# Fitting a minibinder to the sheet of the minor curlin subunit

A methionine lies exposed on the β-sheet of the minor curlin subunit from Escherichia coli O157:H7, surrounded by tyrosine, threonine and isoleucine side chains. A 77-residue minibinder lays its first helix across this patch, while a long loop and its third helix meet the neighbouring surface.

Target sequence: AGYDLANSEYNFAVNELSKSSFNQAAIIGQAGTNNSAQLRQGGSKLLAVVAQEGSSNRAKIDQTGDYNLAYIDQAGSANDASISQGAYGNTAMIIQKGSGNKANITQYGTQKTAIVVQRQSQMAIRVTQR

Starting binder: DKLKKQLEELVKLLIKLFDLQVEKFGGNLGDDDGGFYFDLEVLKTKEFKKLSKKDRKKFYKINSQIRSATDKIFKDN

Modelled complex:
């Protein structure tokens, strides 16, 4: 079955980070069960970090452009985080501590900073920066 | 690891910006305990302009530190 896809993606991304020092970097740490991280990086000088602890947390980072940094930290259960970045110089961070939280950050512009922190449960926010 | 320490510093700065936003604008963005976002357009809002000069400087300082930290991450790696 496909239960271990997140673990396989973690091991692959850590190995690629260890070998690649400047264009695209991804750091994924997962602890618990059924946590999922999906990362897509198309561009230069991109950094994505996903830390997941607990169960059934879902993280997605989609980066294009240049000099974009995305950070997702999920602790709890069934949290859903998505970061989409384009252009250049964008920084986004999502921190979710609890259950069933949903956060989406989309950065179309340049040199934008977005921070979402959800410490309760069943909270939802969508941030769009142009 | 240099990258790891740089990331830890950046995270501290981002949390500091979030905490400052909560301190100066309230505990929530709206009614749902969601996050706050910060960019140059926030500096033009009526809410930001109503802050004291001292408080506005705190936001400018942290934003400058965040930009310096991200520039350094990409420069060094």
């Amino acid at each position: 079955a496909g239960y271990d896809l997140a673990n396989s993606e973690y091991n692959f991304a850590v190995n690629e980070l260890s070998k690649s020092s400047f264009n695209q970097a991804a750091i994924i740490g997962q602890a618990g069960t059924n946590n999922s991280a999906q990362l897509r990086q198309g561009g230069s000088k991109l950094l994505a970090v996903v830390a997941q602890e607990g169960s059934s947390n879902r993280a997605k980072i989609d980066q294009t452009g240049d000099y974009n940094l995305a950070y997702i930290d999920q602790a709890g259960s069934a949290n859903d985080a998505s970061i989409s970045q384009g252009a250049y110089g964008n920084t986004a961070m999502i921190i979710q501590k609890g259950s069933g939280n949903k956060a989406n950050i989309t950065q179309y512009g340049t040199q934008k900073t977005a921070i979402v922190v959800q410490r309760q449960s069943q909270m939802a926010i969508r941030v769009t920066q142009r | 690891d240099k990258l790891k320490k740089q990331l830890e510093e950046l995270v501290k700065l981002l949390i500091k910006l979030f905490d400052l936003q909560v301190e100066k604008f309230g505990g929530n963005l709206g009614d749902d305990d969601g996050g706050f976002y910060f960019d140059l357009e926030v500096l033009k809002t009526k809410e930001f302009k109503k802050l004291s000069k001292k408080d506005r400087k705190k936001f400018y300082k942290i934003n400058s530190q965040i930009r310096s930290a991200t520039d350094k991450i990409f420069k060094d790696n």

That methionine is target M93. All structures and outcomes here are computed rather than measured, with each mutation's effect inferred from how a structure prediction model rates the interface. Each round starts from the running best and is compared with it.

## Helix 1 and the long loop

Round 1 makes F18M in helix 1, and the predicted effect is probably negative. Binder F18 rests on target I115 and V117, and methionine reaches the same residues, but nearby binder I15 and L17 lose their contacts. A broad, rigid ring may support this stretch of helix better than a flexible chain does. The starting design stays.

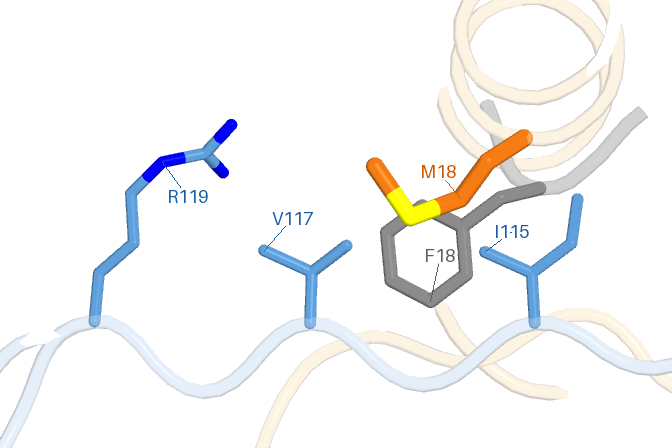
F18M beside target I115, V117 and R119, with the old side chain in gray, the new one in orange and target residues in blue. In every panel, a dashed line is a polar contact in that particular model; only those that persist from model to model count as bonds in the text.

Round 2 tries G35A/Y37P in the loop, and predicted affinity increases. Binder G35 only grazes target I125, whereas alanine's methyl group settles against it. At position 37, proline keeps the tyrosine's contact with target V127 but gives up A114 and Q129. Both mutations restrict the backbone, which might steady the loop, though this round cannot separate their contributions. The pair is carried forward.

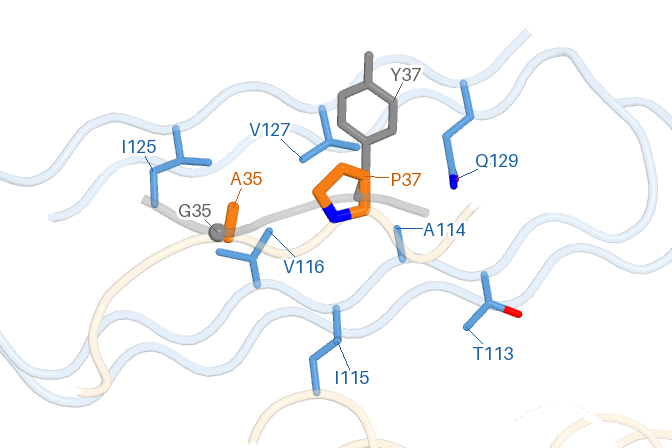
G35A/Y37P with target residues including A114, I125, V127 and Q129.

With I15V in round 3, predicted affinity is about the same. Binder I15 leans on target I95, while the shorter valine only brushes I95 and I115. Either that packing matters little or changes elsewhere compensate, such as a new salt bridge from binder D19 to target R119. The running best keeps I15.

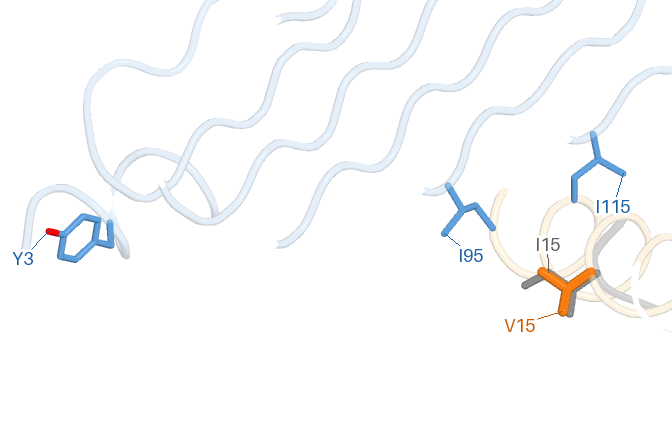
I15V near target Y3, I95 and I115.

Round 4 is the reversion A35G, and its predicted effect is negative. Firm contact with target I125 gives way to glancing contacts with I115, V116, V117 and I125. Because P37 is still present, this comparison isolates a benefit from alanine, plausibly through its methyl packing, its more limited backbone freedom, or both. A35 stays.

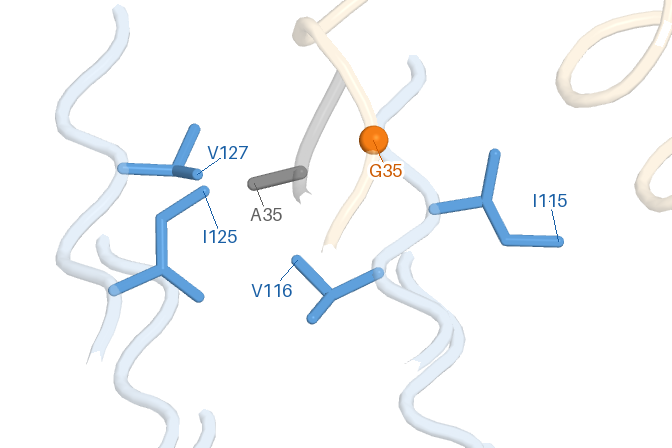
A35G among target I115, V116, I125 and V127.

## Helix 1 across the sheet face

In round 5, L14M increases predicted affinity. Binder L14 sits against target T91 and M93; methionine holds on to those and extends to T113 and I115. Its longer, unbranched chain appears suited to lying across neighbouring strands, where threonine methyl groups add to the nonpolar surface. M14 joins the running best.

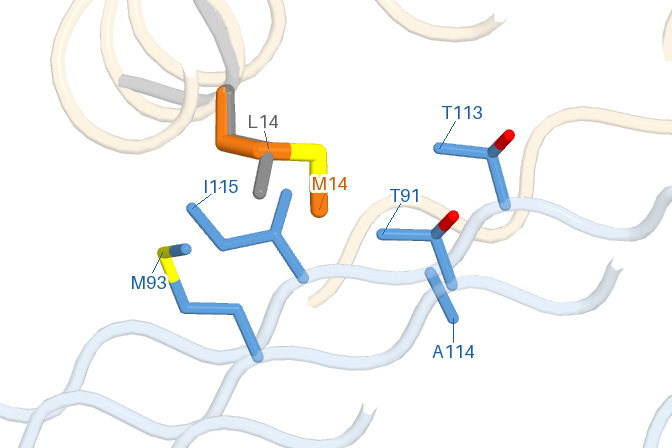
L14M over target T91, M93, T113, A114 and I115.

Round 6 tests L7I, which leaves predicted affinity essentially unchanged. The side chain trades target V49 for L47 and Y71. One hydrophobic contact surface replaces another, suggesting that this spot accepts either branching pattern. L7 is retained.

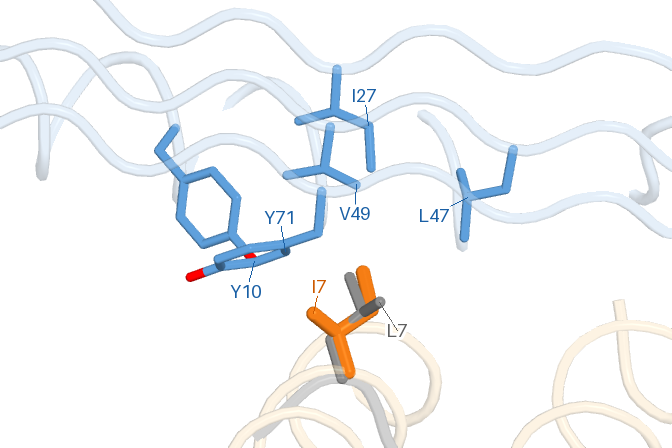
L7I with target Y10, I27, L47, V49 and Y71.

## Along the target's C-terminal strands

Round 7 introduces P37D, and the predicted effect is positive. Proline lies against target V127 and Q129 in the running best, whereas aspartate forms a salt bridge with target K112. The loop also rearranges: binder N28 meets target V116 and hydrogen-bonds to the V117 backbone, while binder D33 lets go of target Q118, R119 and Q120. Charge pairing and release from proline's backbone constraint are both possible explanations. D37 is carried forward.

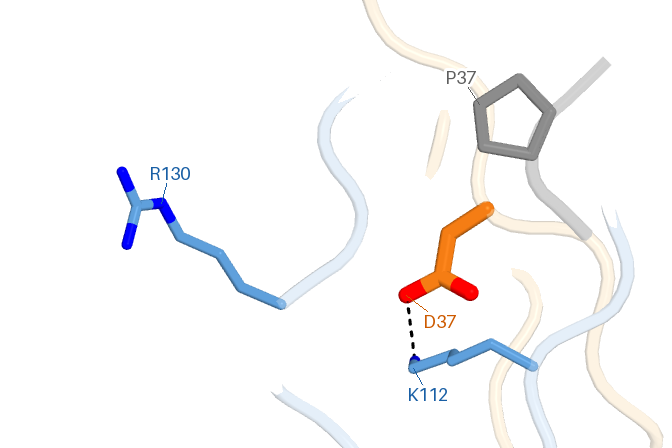
P37D near target K112 and R130, with the old binder laid onto the new pose.

Round 8 combines F18H/N28D, and predicted affinity decreases. Histidine still touches target I115 and V117, but puts a polar ring on a greasy surface. Binder N28 contacts target V116 and I125 and bonds to the V117 backbone; aspartate, lacking the amide's hydrogen-bond donor, finds no lasting partner. The binder also moves on the target. Either mutation could be responsible, and neither is kept.

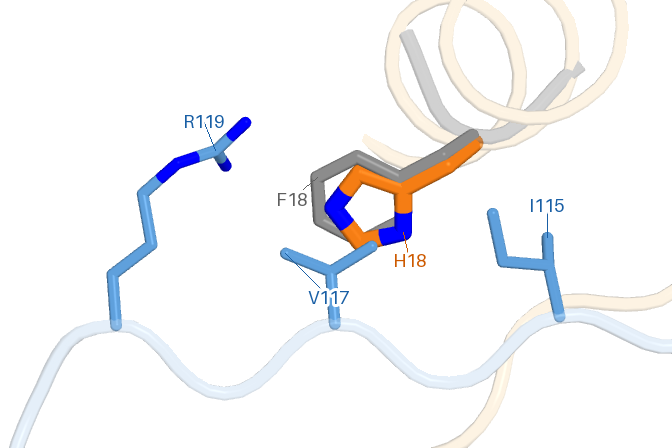
F18H beside target I115, V117 and R119.

D37A, in round 9, has a roughly neutral predicted effect. The salt bridge to target K112 disappears, and alanine rests against Q129 instead. This argues that the gain in round 7 does not depend on the charge and may owe more to removing proline. Binder N28 also loses its hold on target V116 and V117 without an evident net cost. The running best keeps D37.

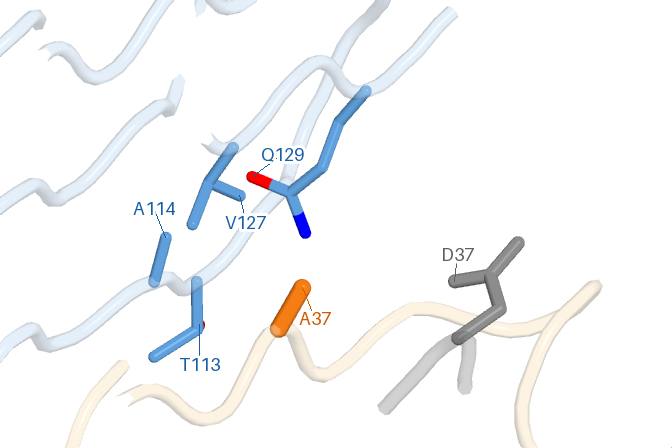
D37A with target T113, A114, V127 and Q129, the old binder overlaid on the new pose.

Round 10 applies F18M to the current running best, and predicted affinity decreases sharply. Methionine again contacts target I115 and V117, but the binder shifts and its L17 comes off I115. The unchanged partners at position 18 do not explain so large a loss. Together with round 1, it suggests that phenylalanine's shape matters as well as its hydrophobicity. F18 remains.

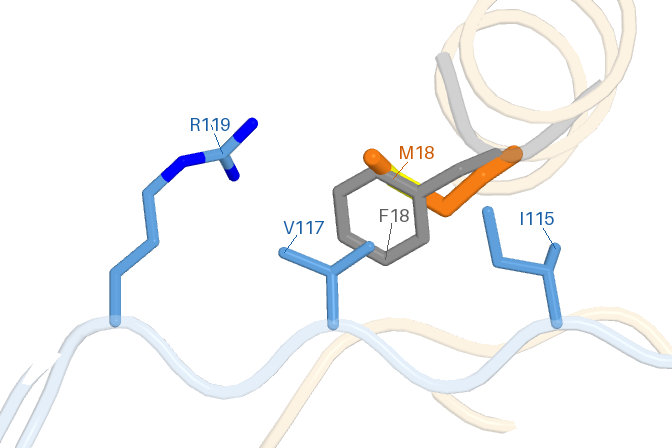
F18M against target I115, V117 and R119.

## The loop and the flanking helices

Round 11 makes D31P/R67D, with a negative predicted effect. Binder D31 pairs its backbone with target R126, forms a salt bridge to that arginine and hydrogen-bonds to T128. Proline has neither a backbone NH nor a charge, and these contacts vanish. In helix 3, binder R67 hydrogen-bonds to target T113 and the backbones of G89 and Q111, none of which aspartate maintains. The pose changes, and the loss cannot be assigned to one mutation. Both are discarded.

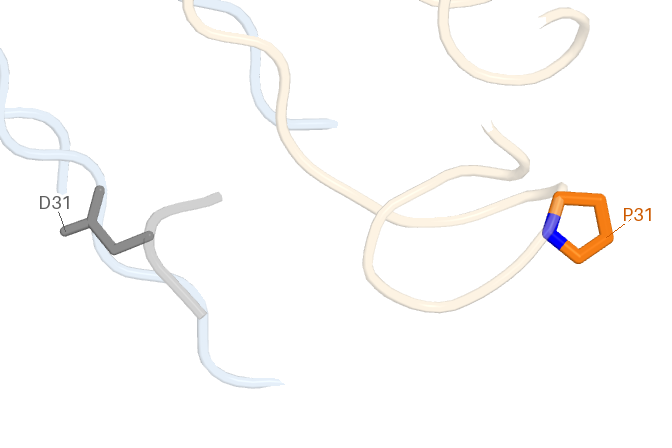
D31P with the old binder laid onto the new pose and no target residue close enough to draw.

Round 12 reverts M14L, and the predicted effect is strongly negative. Leucine keeps target T91, M93 and I115 but misses T113, and the binder settles differently. This agrees with round 5: methionine's reach across the strands seems to help hold the arrangement together. M14 stays.

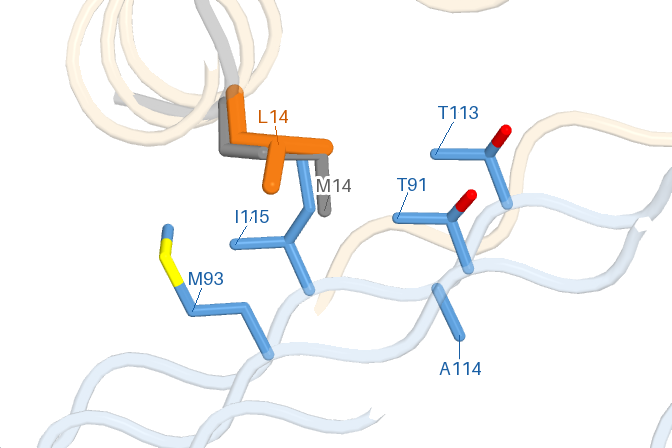
M14L over target T91, M93, T113, A114 and I115.

With E8V/F74T in round 13, predicted affinity decreases steeply. The model can no longer place the binder reliably, so its new contacts cannot be interpreted. Beforehand, binder E8 has no stable target partner, while F74 nestles among target F22, K45, L46, L47, Y67, N68 and L69. Replacing that ring with a small polar side chain is the likelier cause, although F74T is not tested alone. The running best is unchanged.

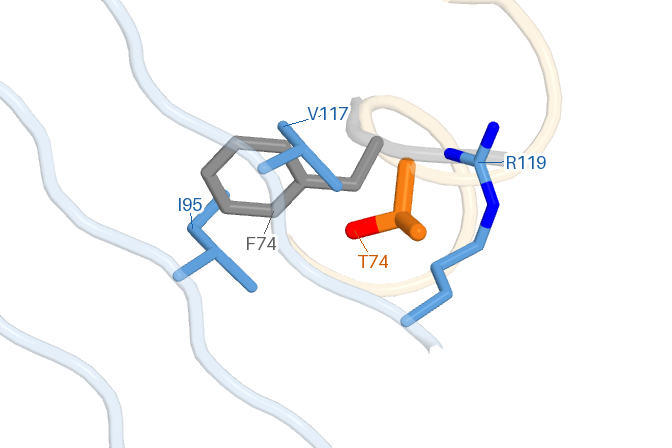
F74T with target I95, V117 and R119, the old binder superimposed on the new pose.

Round 14 tries V22M in helix 1, and predicted affinity decreases. Neither side chain makes sustained contact with the target, yet the binder repositions and its L17 leaves target I115. Direct contacts offer no explanation; the longer chain might disturb the binder's own packing. V22 is kept.

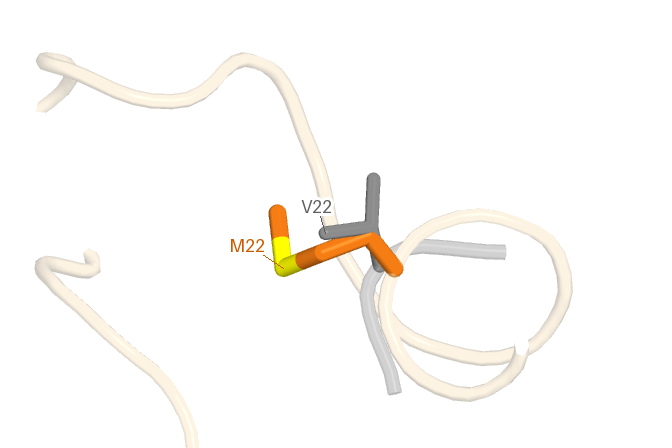
V22M, with no target residue near enough to be shown.

## Helix 3 and the binder's tail

N77S in round 15 makes little difference to predicted affinity. Binder N77 touches target F22 and shares a backbone hydrogen bond with it. Serine keeps the packing but hydrogen-bonds to target K45 instead, so the terminus seems able to swap polar partners. The running best retains N77.

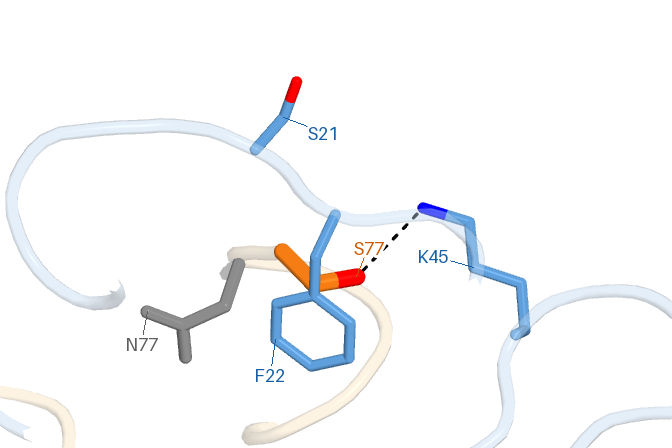
N77S beside target S21, F22 and K45.

Round 16 makes R67D alone, and the predicted effect is large and negative. The hydrogen bonds to target G89, Q111 and T113 disappear, and the binder shifts. Arginine is a long hydrogen-bond donor, suited to reaching backbone carbonyls, and a short acidic side chain presumably cannot stand in for it. This mutation could account for the loss in round 11, though the contacts do not explain why the pair fares less badly. R67 stays.

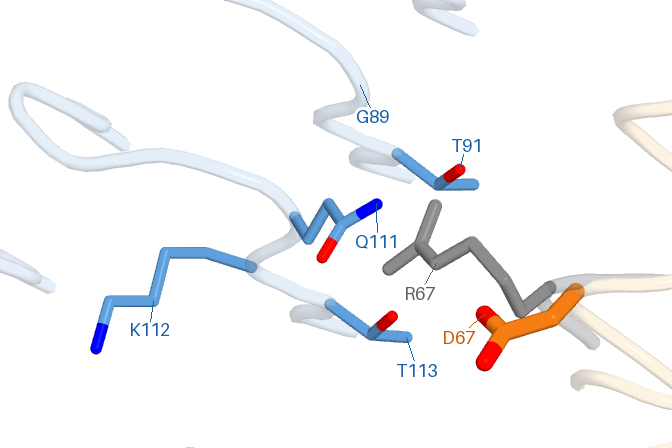
R67D near target G89, T91, Q111, K112 and T113.

## The whole interface

The overall best is the design from round 7. It carries L14M/G35A/Y37D relative to the start, with much higher predicted affinity and a confidently modelled interface.

Final binder: DKLKKQLEELVKLMIKLFDLQVEKFGGNLGDDDGAFDFDLEVLKTKEFKKLSKKDRKKFYKINSQIRSATDKIFKDN

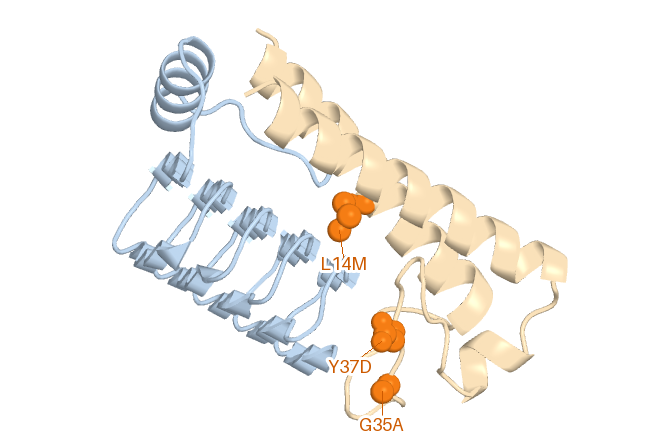
The final complex, with the target in pale blue, the binder in pale orange and side chains that differ from the start as orange spheres.

The predictions favor a binder that covers the target's nonpolar sheet with well-matched shapes: a long, flexible methionine at 14 spanning target T91, M93, T113 and I115, a phenylalanine at 18 over I115 and V117, and alanine rather than glycine at 35. On helix 3 they favor arginine at 67 for hydrogen bonding around target Q111, and probably a large aromatic at 74 near target L47 and L69. Binder D31 complements target R126, but its individual value is untested.

There is more latitude at binder positions 7, 15 and 77, which tolerate the conservative swaps tried, and at 37, where aspartate and alanine do similarly well. The predictions argue against proline at 37, leucine at 14, methionine at 18 or 22, and aspartate at 67. Less directly, because the evidence comes from paired mutations, they also caution against polar replacements for F18 and F74.